# Editing a minibinder against an EipB family protein

The starting design is a 63-residue minibinder modelled on an EipB family protein from Acetobacteraceae. Two of its strands pair with target strands, while a loop and two helices add side-chain packing.

Target sequence: SATRSGGAVNMVSDYTTLESKDGRHLVFRTVQKSNNTVLQTISGEASLEPKQGGGVVHYEKPIRKTVKLPPGTMFPMAHTAAIIAAAKQKTGSISPLLFDGTGDDGAQYTYITAFKWGAPETAPPFPALKNMLAARVHVAFFGRAQETILPDYEIGMRYFANGVSDMLDMDFGDFRMAGTLRSLTIPSAPRQC

Starting binder: MDFEDGRVRVKLTHANDSGVTDAEFEFRSDDPEKLLAMPPPAEPYIALSEELLREILGDDDDD

A model of the two together, with the target as the first chain:
Amino acid sequence: SATRSGGAVNMVSDYTTLESKDGRHLVFRTVQKSNNTVLQTISGEASLEPKQGGGVVHYEKPIRKTVKLPPGTMFPMAHTAAIIAAAKQKTGSISPLLFDGTGDDGAQYTYITAFKWGAPETAPPFPALKNMLAARVHVAFFGRAQETILPDYEIGMRYFANGVSDMLDMDFGDFRMAGTLRSLTIPSAPRQC
Amino acid sequence: MDFEDGRVRVKLTHANDSGVTDAEFEFRSDDPEKLLAMPPPAEPYIALSEELLREILGDDDDD
Repeated sequence: SATRSGGAVNMVSDYTTLESKDGRHLVFRTVQKSNNTVLQTISGEASLEPKQGGGVVHYEKPIRKTVKLPPGTMFPMAHTAAIIAAAKQKTGSISPLLFDGTGDDGAQYTYITAFKWGAPETAPPFPALKNMLAARVHVAFFGRAQETILPDYEIGMRYFANGVSDMLDMDFGDFRMAGTLRSLTIPSAPRQC
Repeated sequence: MDFEDGRVRVKLTHANDSGVTDAEFEFRSDDPEKLLAMPPPAEPYIALSEELLREILGDDDDD
């Protein structure tokens, strides 16, 4: 099945979001490139109505369209907080809806298995994560429009108490990917005016 | 685990009123041709401060 000359496949994916503090507005842009050729751009903005009202996505690319978001949809900050809350919780599992702007077909169902924090990680690859509580966390991602028995893909990760992971193991059923964090800059200074 | 050559670099930038998080992941696959079909993994790279977590969760008691 490998028909390429030269061997290596090199892709770059740029994913940028701007999210409002109240978690109700998201601007997103994803650009995927292979060897300097843009393969896909997905961009737009989304909004959520007040609590449990659902929302809407206005895509600009690849095609202008509007898609509804079901009630209960979370943008990435709220979803990250839900993962962290699953560690502190008195309940076993949660199944939030996520919209993160990475696909052109609206929100995804996710399933977050309850977990407990392990020991602090004393030798992480990044100093910002040193001595931070860590755990193995598992999230399954399901099809957006259909009831399915099996997830579209799953992510296992070494997850730190601030919401960052440094190692990902993704399972798509017919192939797997291993991801490693190579750089990290987190906010430590206020935004300039 | 041994992987064939083939890499995806994913650059992730998230901005809000409190600042900007930048992260970069490198992915490898046991089937490198499938890397072209990879969805961008939008999670988990967003570093949340304790203040932002409290605001999002609405938890008054964080003992």

Every structure and binding change here is a computed prediction, unconfirmed by measurement. Each step edits the best design so far and is compared with it; edits carry forward only where stated. Residues are the binder's unless marked as the target's.

## Step 1

Q: Lys11 packs against target Asp14, and Ala47 against target Ile186. With tyrosine in place of Lys11 and leucine in place of Ala47, is predicted binding poorer?

A: No, about as good as before. Tyr11 meets target Val12 and Leu47 adds target Asn162 and Pro187, but lost packing elsewhere may offset this.

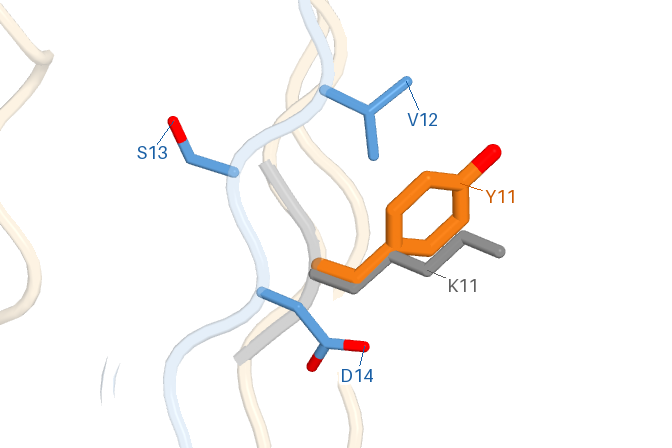
Tyrosine in place of Lys11 near target Val12, Ser13 and Asp14, with the old side chain gray, the new orange and the target blue. The close-ups each come from a single predicted structure, whose polar contacts are dashed; a bond that most other predictions lack is treated as absent in the text.

## Step 2

Q: Asn16 touches target Met77; Lys34 forms a salt bridge with target Asp174. With leucine in place of Asn16 and isoleucine in place of Lys34, is the modelled complex more or less stable?

A: Less stable. Leu16 has no lasting contact, and Ile34 keeps target Phe175 but cannot form the bridge. Either edit could be responsible.

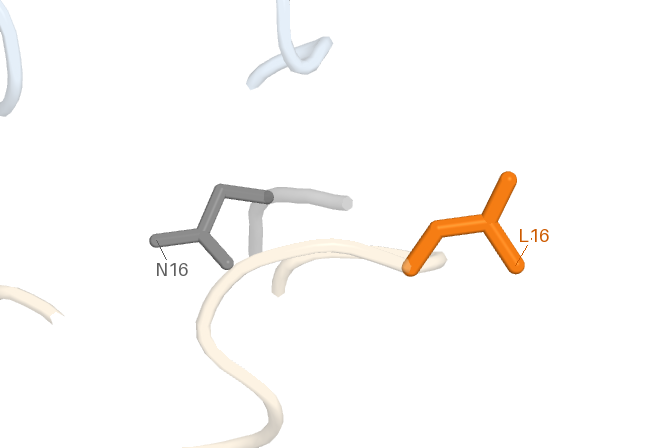
Leucine in place of Asn16, with the old binder overlaid on the new pose.

## Step 3

Q: Phe25 rests on target Ser165, Leu168, Thr180 and Leu181, Asp30 on target Arg176, and Leu36 on target Met11. What is expected from isoleucine in place of Phe25, glutamate in place of Asp30 and phenylalanine in place of Leu36?

A: Probably unchanged binding. Ile25 still covers target Leu168 and Thr180, and the others keep their partners. Similar chemistry seems to suffice.

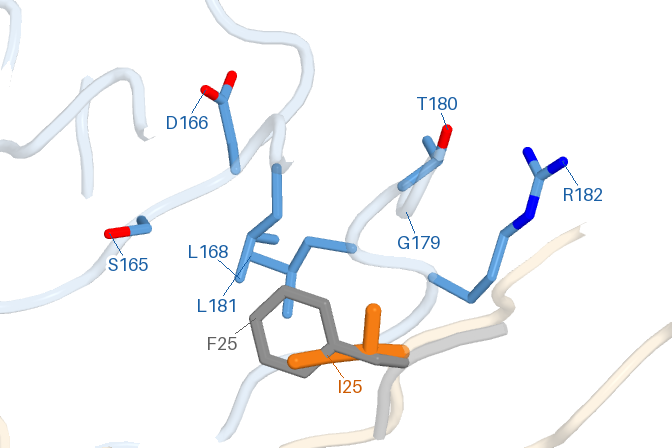
Isoleucine in place of Phe25 near target Leu168, Thr180 and Leu181.

## Step 4

Q: Val10 touches target Ser13, Asp22 pairs with target Thr185, and Glu33 has no regular partner. True or false: alanine in place of Val10, glutamine in place of Asp22 and methionine in place of Glu33 weaken predicted binding.

A: False; it barely shifts. Ala10 meets target Tyr15 and Met33 stays free. Gln22 keeps the pairing, which uses only backbone atoms.

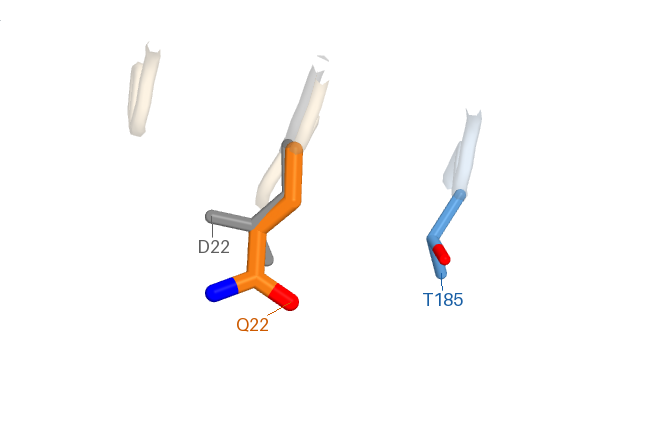
Glutamine in place of Asp22 beside target Thr185.

## Step 5

Q: Asp22 pairs with target Thr185, Lys34 bridges to target Asp174, and Ile46 touches target Pro76. Characterise the predicted effect of alanine in place of Asp22, glutamate in place of Lys34 and serine in place of Ile46.

A: Neutral: binding is essentially unaltered. Ala22 stays paired, and Ser46 hydrogen-bonds to target Thr80. The salt bridge goes, so it seems dispensable, casting suspicion on Leu16 in step 2.

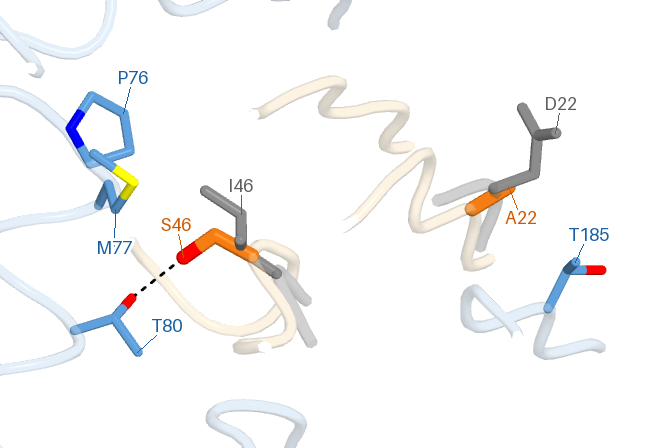
Serine in place of Ile46 and alanine in place of Asp22, with target Pro76, Thr80 and Thr185.

## Step 6

Q: Ala15 pairs with target Thr17 and Glu19, Thr21 grazes target Leu184, and Arg28 pairs with target Ala178. With phenylalanine in place of Ala15, leucine in place of Thr21 and valine in place of Arg28, is predicted binding poorer?

A: Yes, far poorer. Yet the pairing survives, Phe15 gains target Thr16 and Leu18, and Leu21 settles against target Leu184. His14 trades its hydrogen bond from target Glu19 to Thr17, but does so harmlessly in step 3. The contacts leave this drop unexplained.

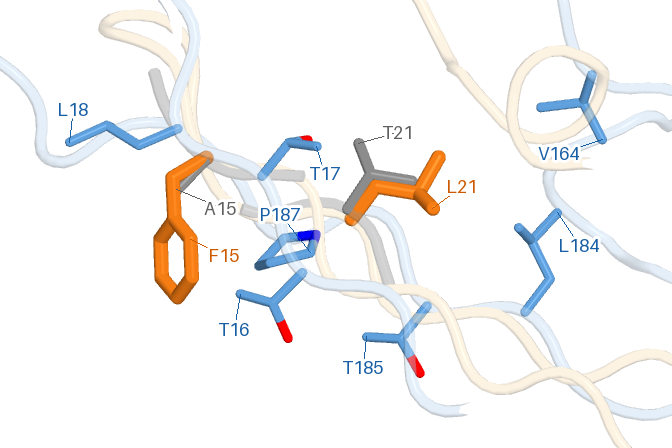
Phenylalanine in place of Ala15 and leucine in place of Thr21, with target Thr16, Leu18 and Leu184.

## Step 7

Q: Glu43 hydrogen-bonds to target His79, and Ala47 touches target Ile186. With tyrosine in place of each, is the modelled complex more or less stable?

A: About equally stable. Tyr43 loses that bond and only brushes target Ile155. Tyr47 adds target Asn162 and Pro187, as leucine does; bulk there seems to bring little.

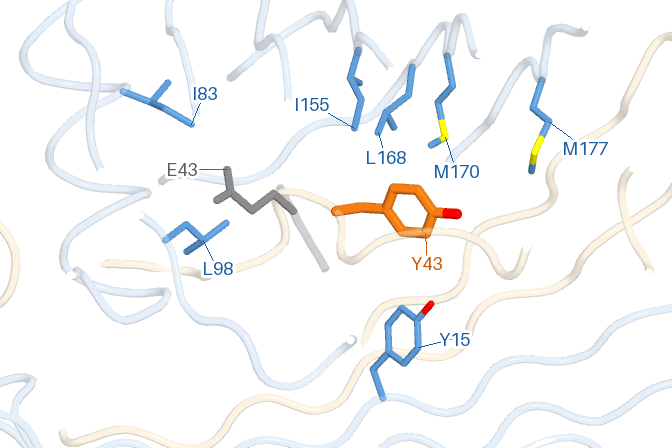
Tyrosine in place of Glu43 near target Tyr15, Ile155 and Leu168.

## Step 8

Q: Glu43 bonds to target His79, and Ile46 touches target Pro76. What is expected from methionine in place of Glu43 and valine in place of Ile46?

A: Probably improved binding, and both edits carry forward. Val46 reaches target Pro76, Met77 and Thr80, while Met43 only skims target Asp100 and Leu168. Compact valine may fit this helix better, though neither edit is tested alone.

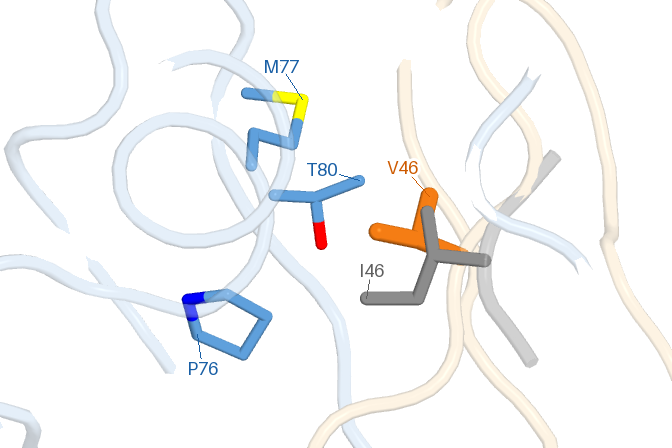
Valine in place of Ile46 beside target Pro76, Met77 and Thr80.

## Step 9

Q: Lys11 touches target Asp14, Glu26 bridges to target Arg182, and Ser29 bonds to target Arg176's backbone. True or false: glutamate in place of Lys11, aspartate in place of Glu26 and valine in place of Ser29 weaken predicted binding.

A: False, it strengthens, and all three carry forward. Asp26 keeps the bridge, and Val29 packs against target Phe175 and Met177. That nonpolar contact may outweigh repulsion between Glu11 and target Asp14, but credit cannot be separated.

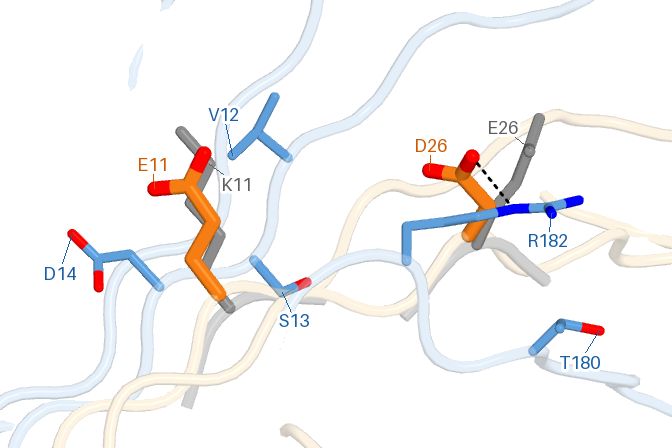
Glutamate in place of Lys11 and aspartate in place of Glu26, with target Asp14 and Arg182.

## Step 10

Q: Glu4 and Glu33 lack regular partners; Met38 lies against target Tyr153, Phe172 and Phe175. Characterise the predicted effect of serine in place of Glu4, phenylalanine in place of Glu33 and arginine in place of Met38.

A: Unfavourable: binding suffers. Ser4 and Phe33 scarcely reach the target. Arg38 loses target Tyr153 and takes over Lys34's bridge to target Asp174. A charge may suit this aromatic patch poorly.

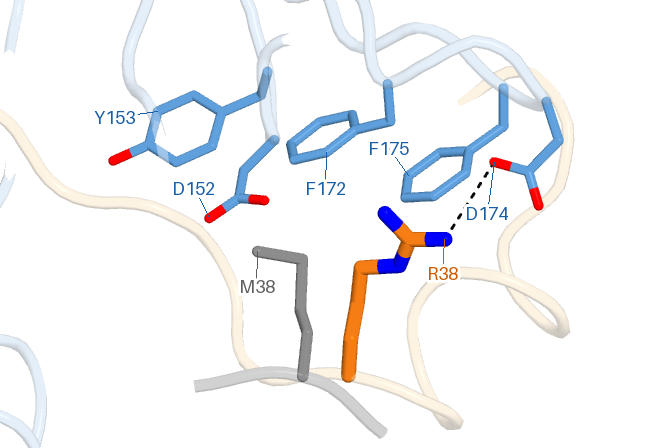
Arginine in place of Met38 near target Tyr153, Phe172, Asp174 and Phe175.

## Step 11

Q: Phe25 covers target Asp166, Leu168, Thr180 and Leu181, Pro44 touches target Pro76 and Leu98, and Val46 sits on the target helix. With asparagine in place of Phe25, phenylalanine in place of Pro44 and isoleucine in place of Val46, is predicted binding poorer?

A: Yes, much poorer. Asn25 retains only target Leu181, Phe44 shifts to target Leu168, and Ile46 keeps only target Pro76. Lost packing at any of these could contribute.

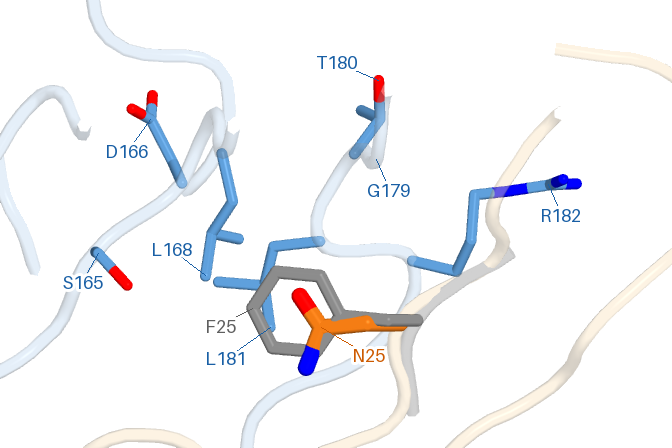
Asparagine in place of Phe25 near target Leu168, Thr180 and Leu181.

## Step 12

Q: Glu11 lies near target Asp14, and Phe25 covers the patch around target Leu168. With aspartate in place of Glu11 and serine in place of Phe25, is the modelled complex more or less stable?

A: Far less stable. Asp11 stays paired and touches target Asp14, but Ser25 hardly reaches the target. Since isoleucine is tolerated and both polar replacements accompany large drops, position 25 probably needs nonpolar bulk.

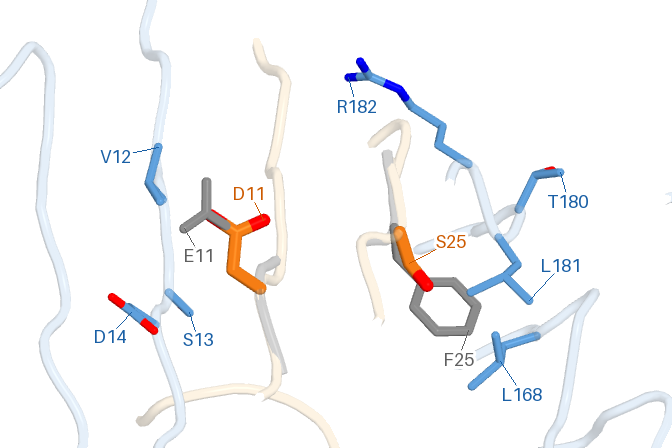
Aspartate in place of Glu11 and serine in place of Phe25, with target Asp14, Leu168 and Leu181.

## Step 13

Q: Asp26 bridges to target Arg182, and Pro44 touches target Pro76 and Leu98. What is expected from glutamate in place of Asp26 and leucine in place of Pro44?

A: Probably greatly diminished binding. Glu26 keeps the same contacts, whereas Leu44 moves to target Ile155 and Met157. Both replacements of Pro44 accompany large drops, suggesting that its rigid ring shapes the loop.

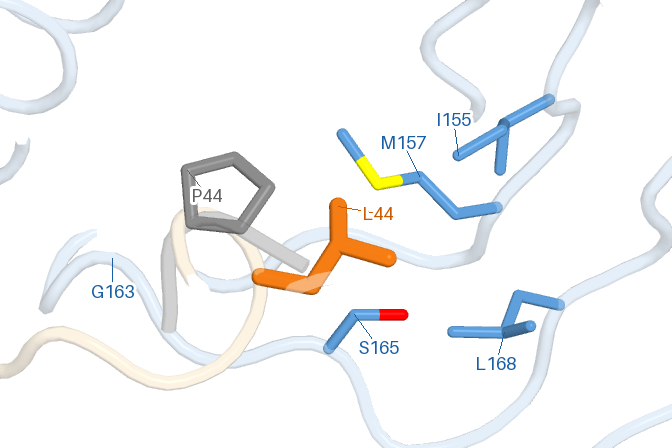
Leucine in place of Pro44 near target Ile155 and Met157, with the old binder overlaid on the new pose.

## Step 14

Q: Glu11 pairs with target Ser13 and Tyr15; Phe27 covers target Leu168, Met170 and Met177 to Gly179. True or false: glycine in place of Glu11 and leucine in place of Phe27 weaken predicted binding.

A: False; it hardly moves. Gly11 stays paired, so this position seems to work mainly through its backbone. Leu27 loses target Leu168 and Met170 but apparently retains enough packing.

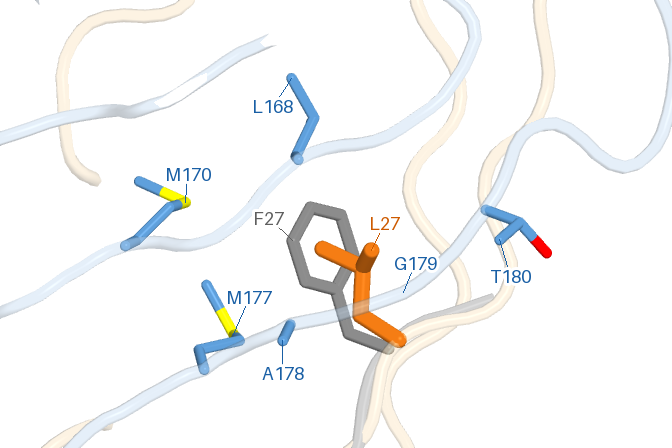
Leucine in place of Phe27 near target Leu168, Met170 and Met177.

## Step 15

Q: Asp22 pairs with target Thr185, and Asp31 touches target Phe175. Characterise the predicted effect of asparagine in place of Asp22 and glutamate in place of Asp31.

A: Unfavourable: binding declines. Both contacts persist, so they offer no explanation. Position 22 tolerates glutamine and alanine, which points tentatively to Glu31.

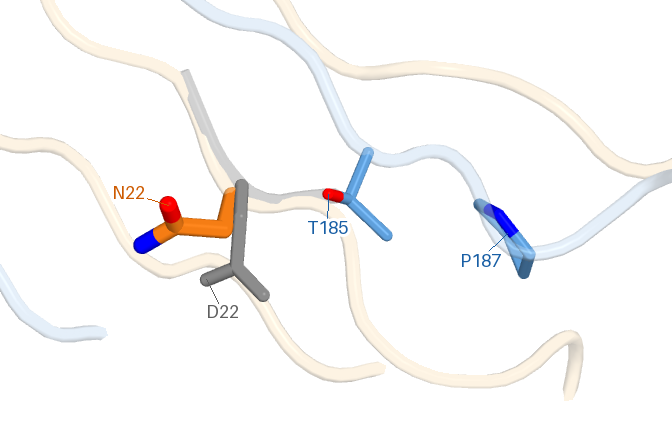
Asparagine in place of Asp22 beside target Thr185 and Pro187.

## What this target wants

The best design overall comes from step 9 and carries Glu11, Asp26, Val29, Met43 and Val46. It is predicted to bind far better than the start, with a confidently modelled interface.

Final binder: MDFEDGRVRVELTHANDSGVTDAEFDFRVDDPEKLLAMPPPAMPYVALSEELLREILGDDDDD

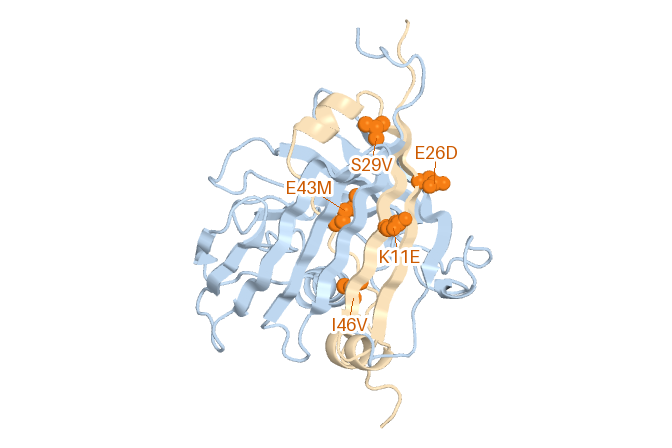
The final complex, target pale blue and binder pale orange, with changed side chains as orange spheres.

The predictions favour keeping both strand pairings: binder residues 7 to 15 along target Val9 to Glu19, and 22 to 30 along target Arg176 to Thr185. Positions 11 and 22 appear to contribute mostly backbone bonds.

They favour sizeable nonpolar side chains at 25 and 27, valine at 29 against target Phe175 and Met177, and an acid at 26 facing target Arg182. In the loop, they favour Met38 on the aromatic patch, proline at 44 and valine at 46 on the target helix, with Met43 finally resting against target Tyr15, Leu168 and Met170.

They argue most against small polar residues at 25 and bulky replacements for Pro44. More tentatively, since every step combines edits, they discourage arginine at 38, leucine at 16, glutamate at 31 and the combination of Phe15, Leu21 and Val28.